# Side-chain replacements in a minibinder against a metal-dependent phosphohydrolase

The target, a metal-dependent phosphohydrolase from Micrococcaceae: MTKLQPETNFYGHNVSAFLGPSPATLFEQHPLLASLWEDAKGYLLVRSNDAHTLYAVSLAKTLLSHHRHADPDIVLPAILLHDIGWSSVVPDLVLSAIAPGGGNKELVLQHEKEGARLAGELLAKHGVGPDVLERISFIIDGHDSRKESTSLEDSLVKDADKLWRLTPHGIDTVMDWFGLTRLQAVDLCESRVINHLFTDTARIIATGLLAVERANLFEQRLALDSPS

The starting binder, 80 residues long: SEEDDEKYKNMVKLMKFLADIIGAQIRRRKNPKVMRLLVKYLRELFDFPASYLVPEHAKKLNKLADKIIKKFTKYVKAKE

The predicted pose of the binder on its target:
Amino acid sequence: MTKLQPETNFYGHNVSAFLGPSPATLFEQHPLLASLWEDAKGYLLVRSNDAHTLYAVSLAKTLLSHHRHADPDIVLPAILLHDIGWSSVVPDLVLSAIAPGGGNKELVLQHEKEGARLAGELLAKHGVGPDVLERISFIIDGHDSRKESTSLEDSLVKDADKLWRLTPHGIDTVMDWFGLTRLQAVDLCESRVINHLFTDTARIIATGLLAVERANLFEQRLALDSPS
Amino acid sequence: SEEDDEKYKNMVKLMKFLADIIGAQIRRRKNPKVMRLLVKYLRELFDFPASYLVPEHAKKLNKLADKIIKKFTKYVKAKE
Repeated sequence: MTKLQPETNFYGHNVSAFLGPSPATLFEQHPLLASLWEDAKGYLLVRSNDAHTLYAVSLAKTLLSHHRHADPDIVLPAILLHDIGWSSVVPDLVLSAIAPGGGNKELVLQHEKEGARLAGELLAKHGVGPDVLERISFIIDGHDSRKESTSLEDSLVKDADKLWRLTPHGIDTVMDWFGLTRLQAVDLCESRVINHLFTDTARIIATGLLAVERANLFEQRLALDSPS
Repeated sequence: SEEDDEKYKNMVKLMKFLADIIGAQIRRRKNPKVMRLLVKYLRELFDFPASYLVPEHAKKLNKLADKIIKKFTKYVKAKE
């Protein structure tokens, strides 16, 4: 059965349930990001993309705090807008496009190209200069499919996007998307993240996140094996 | 070098950040077996970034790691 409307707008319900900071807190002192979020959130209604995006922005802020040479005015708008292009894909096909064992590379490319086009429109609307706009759009166009990184900012966007999968929220989301056990979801997310990161900062964070998830699985096993 | 010093400072900041997160996870648990596993993982986390540093800084990071791990090991023993 398909649930509509409350599930199509996850911003108030899903975000507040799974995130520490609200959008107001997350975008504190960032008027441009707050404005971009208001425009972008309508494009992020599919498969918890809104919650994913807020987590990914939070991870990008953490990564930026360890890379003072990276330009936050590139990284933060890019990660905020990176998935808006999924709005151009028929909702029933979005999960299948990224599914294990199958996927659809053409739809992944479509969301990247449309995302870059839409991001360019939103950035221009808010007065972002052409050089900054072009750099952001380039990062979005290829954020999943282009395996090489082209700049420190590109690396941090790719890393933030991938790291989300290893958070408790990311694991829960992947379980729900594909009907997986938690062990299956942790294994899948590890395989998609661990050897695909670009910065030492992200690799170390990913190892810590995975350690917590492995401890959670061990705890569950101990609970099942306990005499009662 | 100045680049090496900056890399070391960033690594210490990152390791303290993760130690706080893992430490909170240790304190949340009720089963000492799970706590011990997390302490083991935290120790392994310190070994991983030391490989990215020049030997002098890796030695300093390992001293910090020993202090932190000793603290959590003592905490877990008190809960057993």

The site centres on a largely nonpolar helical stretch of the target, including I204, G208, A211, V212 and A215, bordered by polar residues such as H66, R68 and E219. The binder covers it with helices 1 and 2 and their connecting loop.

All structures and binding outcomes here are computed, not measured. Each variant is compared with the baseline, the best design so far.

## M11F+I22L+R29M

Would swapping the baseline for M11F+I22L+R29M improve our hit? No, a large setback is predicted. In the loop, M29 still touches target E219 but cannot reproduce arginine's salt bridge to it or hydrogen bond to target N216. F11 also loses target I204. New hydrogen bonds nearby apparently fail to compensate.

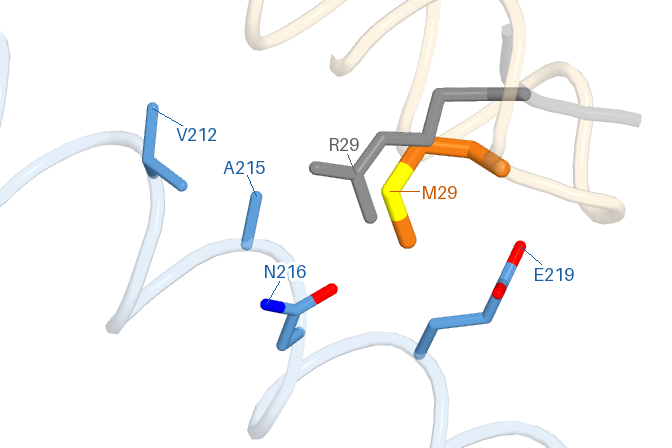
R29M beside target N216 and E219, with the old side chain gray, the new one orange and target residues blue. Dashes in these pictures mark polar contacts in a single prediction; the discussion ignores those that don't recur across predictions.

## N10D+L14I

Does N10D+L14I improve binding? No, predicted binding is far worse. In helix 1, I14 loses target T201, and binder K13 lets go of target S65 and H66. Isoleucine's branching near the backbone may fit poorly, though D10 could contribute.

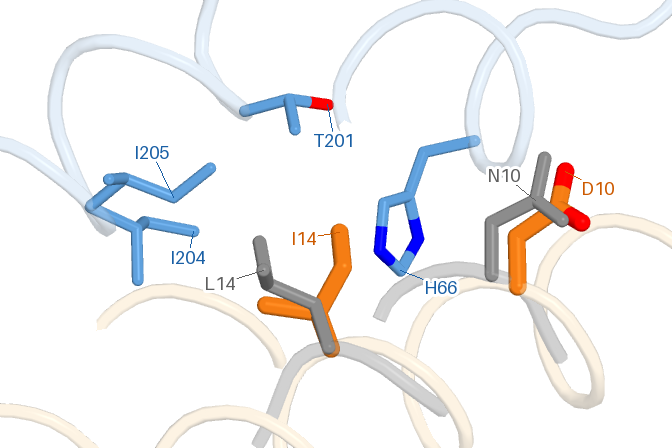
L14I and N10D with target H66, T201 and I204.

## N31G+L38Y

Should N31G+L38Y bind worse than the baseline? Yes, far worse in the prediction, which cannot place the binder reliably. L38 in helix 2 rests against the small target A215, where tyrosine may be too bulky. Glycine may also loosen the loop.

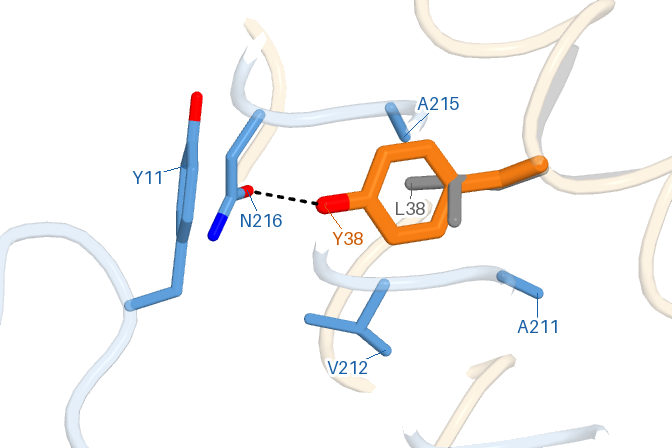
L38Y near target A211, V212 and A215.

## K13E+Y41F

Would K13E+Y41F give us a better hit? No, it is a large computed setback. F41 keeps tyrosine's partners, whereas E13 loses target H66 and the hydrogen bond to the target's S65 backbone. Suspicion falls on glutamate, which cannot donate that bond.

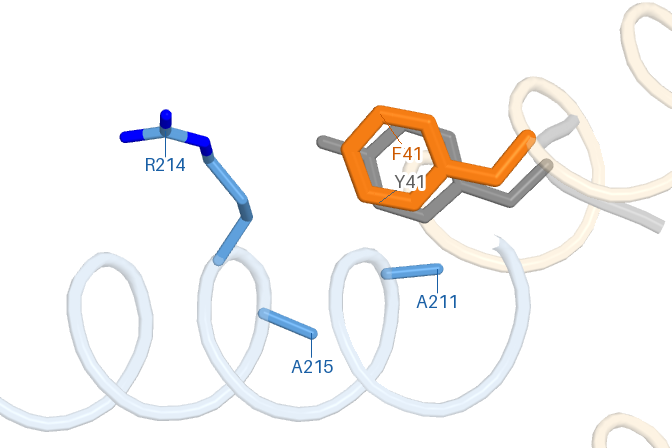
Y41F with target A211 and R214.

## E6V+L14M+I22V

Does E6V+L14M+I22V strengthen binding? No, modelled binding is worse. M14 keeps leucine's partners, but V6 gives up the salt bridge to target R68, and V22 withdraws from target G208 and V212. Either loss along helix 1 could matter.

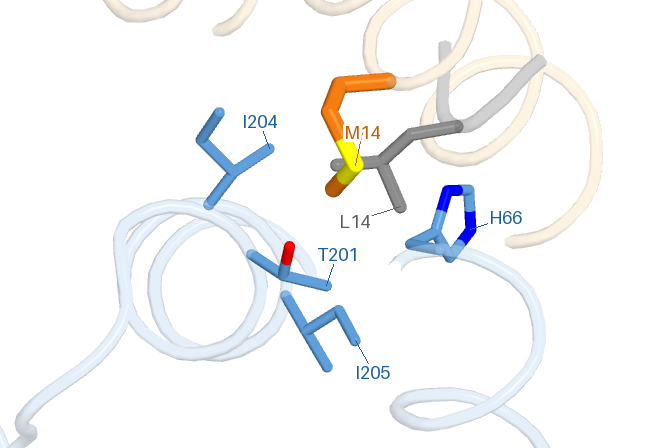
L14M among target H66, T201 and I204.

## E6I+R29I+L38F

Should we expect E6I+R29I+L38F to bind worse? Yes, far worse, with no dependable binding arrangement predicted. The isoleucines remove the charges that pair with target R68 and E219, and phenylalanine may crowd target A215.

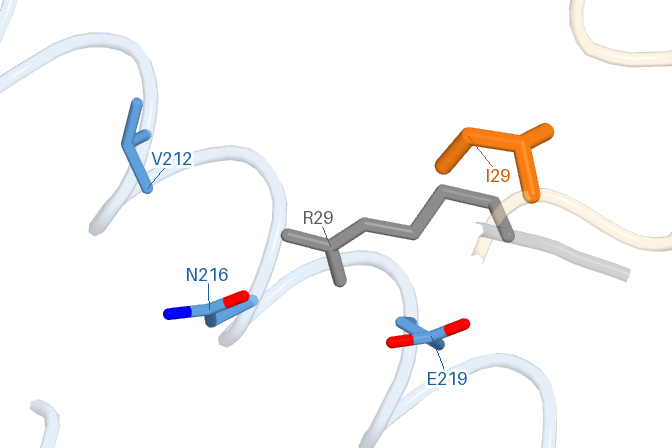
R29I laid onto the baseline's pose, near target N216 and E219.

## M11E+L38V

Would moving to M11E+L38V improve our hit? No, the predicted setback is large and the binder's position uncertain. Glutamate would bring a negative charge beside nonpolar target I204, while valine may be too short to reach target A215.

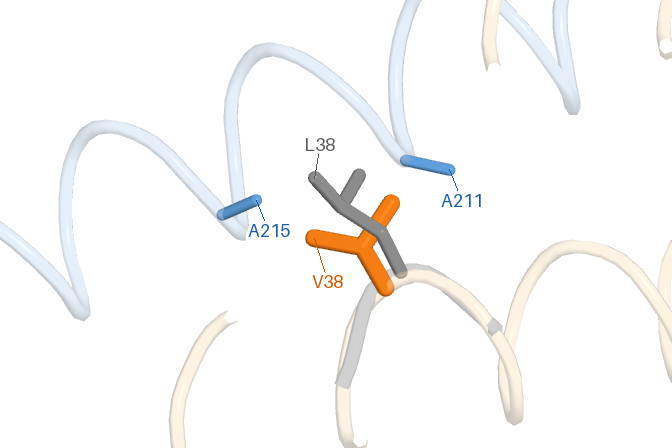
L38V laid onto the baseline's pose, near target A211 and A215.

## R29K+N31I+K33F

Does R29K+N31I+K33F improve binding? No, it computes as far worse, and no clear pose emerges. K29 stays positive but may not span target N216 and E219 as arginine does. The other replacements, both near target L222, could equally be responsible.

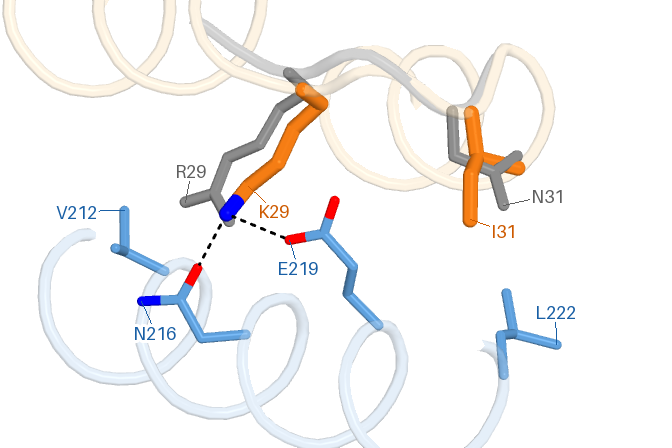
R29K and N31I with target N216, E219 and L222.

## Q25V+V34M

Should Q25V+V34M bind worse than the baseline? Yes, it is predicted to be far worse, without a trustworthy placement. Compact V34 nestles against target F218 and E219, where methionine may not fit. Valine at 25, beside target V212, is also a poorer helix former than glutamine.

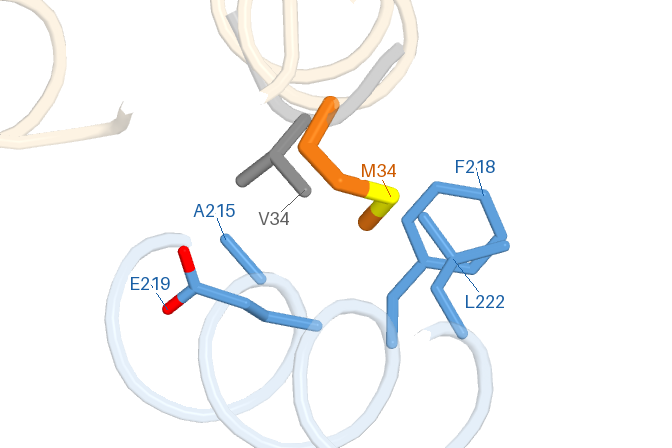
V34M laid onto the baseline's pose, near target F218 and E219.

## L18F+L38V

Would swapping in L18F+L38V help? No, it is a large modelled setback, and the docking is unresolved. The original leucines meet target I204 and A215. Both replacements remain nonpolar, which suggests that shape matters as well as hydrophobicity.

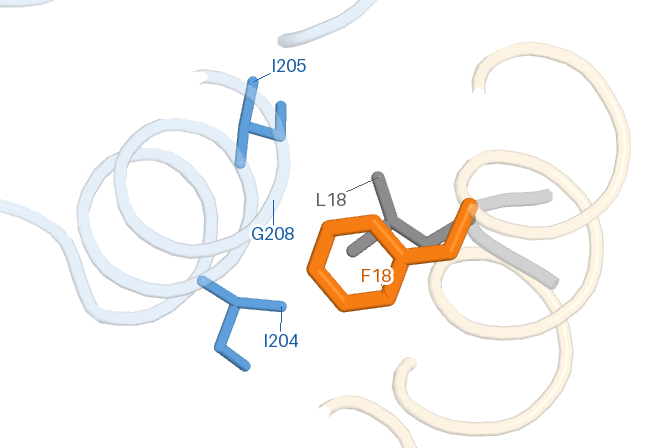
L18F near target I204, I205 and G208.

## Q25E+K74E

Does Q25E+K74E improve binding? Yes, predicted binding is better, and this becomes the baseline. E25 keeps glutamine's contact with target V212, while position 74 in helix 3 stays off the interface. Binder F48 gains target T207 and binder Y52 gains target I204, but the replaced residues' own contacts do not explain the result.

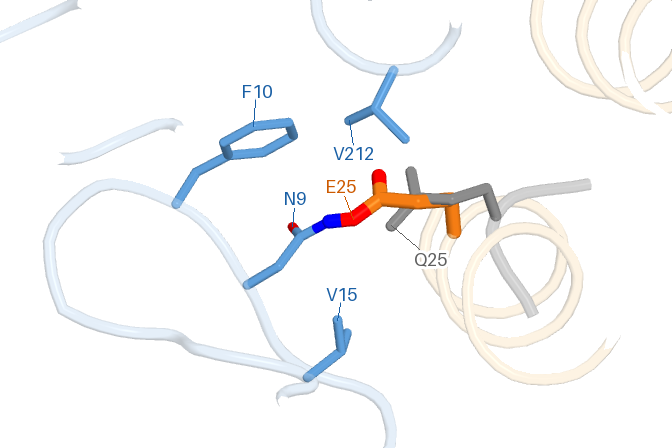
Q25E with target N9, F10, V15 and V212.

## L18M+Y41K

Should L18M+Y41K bind worse than this baseline? No, it is expected to bind better, and both replacements carry forward. M18 shifts from target I204 to I205 and G208, perhaps because flexible methionine can fill the space over a glycine. K41 keeps target A211 but loses R214, and binder L38 gains target V212. Neither replacement can be credited alone.

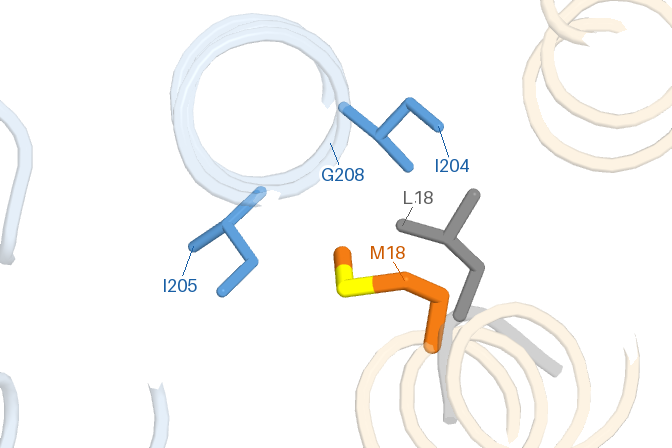
L18M with target I204, I205 and G208.

## F48E+Y52K+A78K

Would F48E+Y52K+A78K improve our hit? No, it is predicted to be a lateral change, so the baseline stays. In helix 2, E48 loses target R203 and I204, while K52 forms a salt bridge with target D200. Loss and gain may cancel. K78 makes no lasting contact.

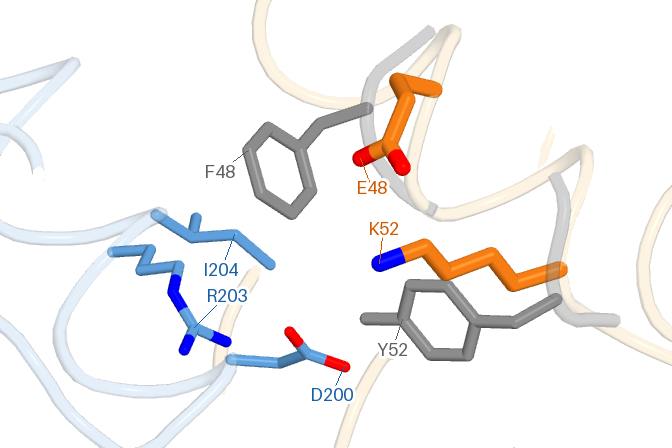
Y52K and F48E with target D200, R203 and I204.

## F17S+I21L+V34Y

Does F17S+I21L+V34Y improve binding? No, the computed result is far worse, with no settled pose. Serine removes the ring lying against target T62, L21 reshapes a side chain facing target F18, and tyrosine may overfill the space by target F218.

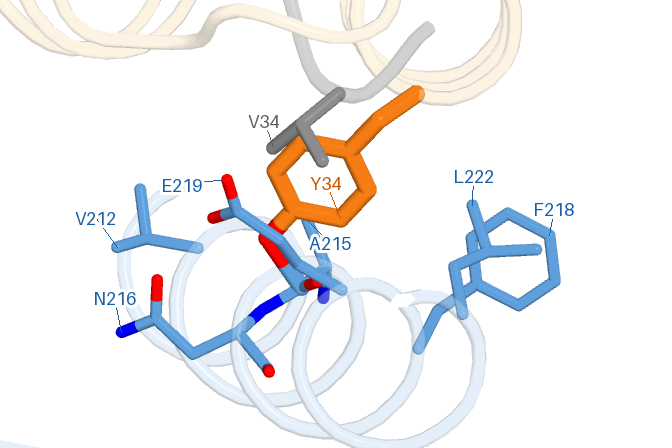
V34Y near target F218, E219 and L222.

## I22V+K30G+L37K

Should I22V+K30G+L37K bind worse? Yes, the prediction is far worse. K37 holds target F218 but loses A215, suggesting that leucine better suits this nonpolar patch. V22 and G30 also give up glancing contacts with target V212 and E219, respectively.

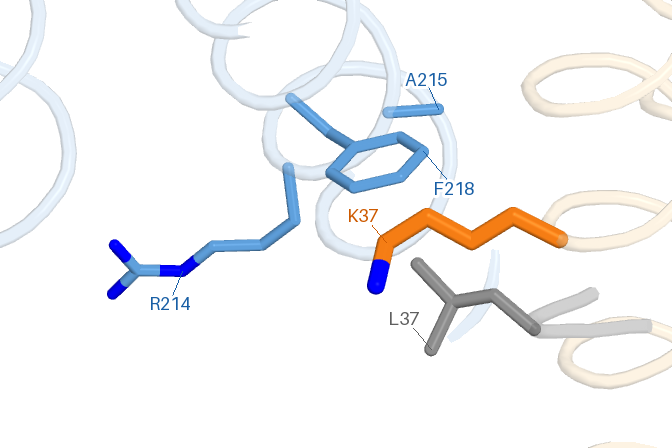
L37K with target R214, A215 and F218.

## M11K+R27Y+P49A

Would swapping the baseline for M11K+R27Y+P49A improve our hit? Yes, it is a predicted improvement and becomes the baseline. K11 keeps target I204, plausibly through its hydrocarbon stem. A49 reaches that residue too, where the baseline's proline has no steady contact, and may regularize helix 2. Y27 grazes target F10, while binder A24 gains target V15 and binder Y52 regains target I204. The replacements' contributions cannot be separated.

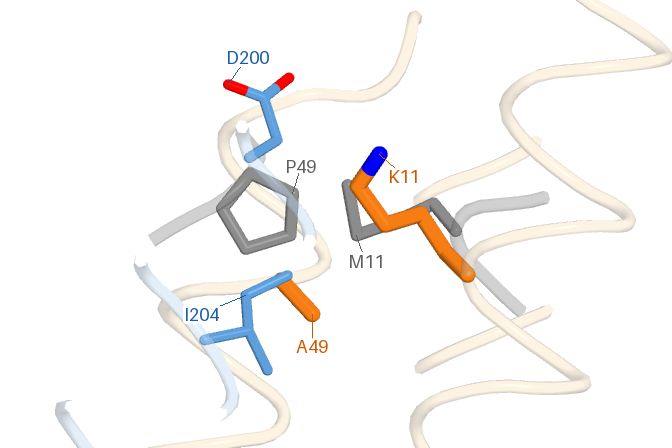
M11K and P49A with target D200 and I204.

## I21V+F72Y

Does I21V+F72Y improve binding? No, it is modelled as roughly neutral and is not kept. The shorter V21 retains target F18 but loses V15, and Y72 only brushes target F10, which phenylalanine contacts more fully. These positions seem to tolerate modest changes.

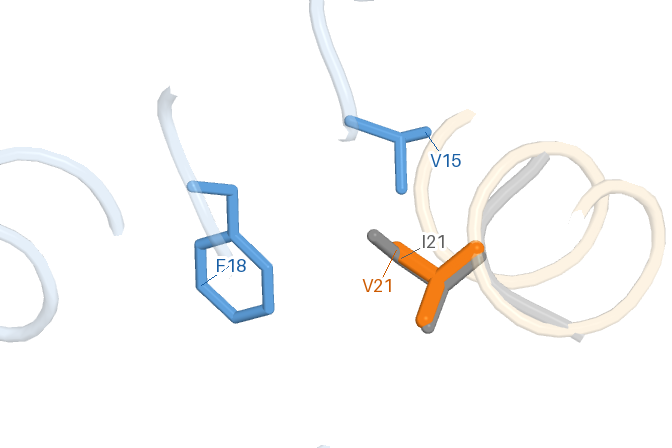
I21V with target V15 and F18.

## F17I+L37I+L45H

Should F17I+L37I+L45H bind worse than the baseline? Yes, predicted binding is far worse. I17 trades target F18 and T62 for H66 and I204, I37 loses target A215, and the more polar H45 loses target I204 and G208. The polar links to target R68 and S65 also disappear, suggesting that helix 1 shifts.

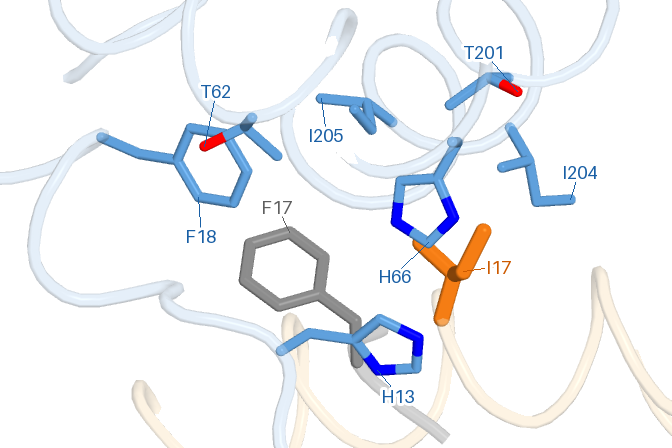
F17I among target H13, F18, T62, H66 and I204.

## The resulting design

The best design overall carries M11K+L18M+Q25E+R27Y+Y41K+P49A+K74E and is predicted to bind far better than the start, with a confidently modelled interface.

Its sequence: SEEDDEKYKNKVKLMKFMADIIGAEIYRRKNPKVMRLLVKKLRELFDFAASYLVPEHAKKLNKLADKIIKKFTEYVKAKE

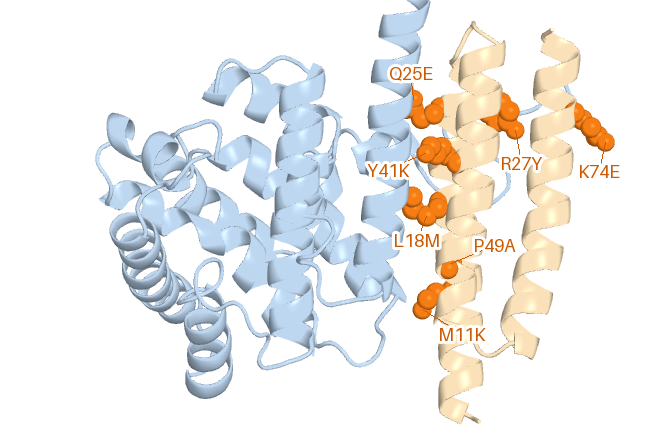
The whole final complex, with the target pale blue, the binder pale orange and side chains that differ from the start as orange spheres.

## What does this target want from a binder?

The predictions favor a closely fitted nonpolar centre, with binder L14, M18, V34, L37, L38 and L45 along the target helix that runs through I204 and F218. Beside it, binder F17 and I21 cover target F18, and binder D20 hydrogen-bonds to the target's loop backbone from F10 to H13.

At the rim, they favor specific polar partners: an acid at binder position 6 for target R68, a hydrogen-bond donor at 13 for target S65, and arginine at 29 for target N216 and E219. Lysine is accommodated at binder positions 11 and 41, and alanine at 49.

They disfavor removing those polar partners, enlarging V34, resizing L38, or replacing L14, F17 or L37. Every variant combines replacements, so each preference is an inference, strongest where setbacks recur, as at binder positions 29 and 38.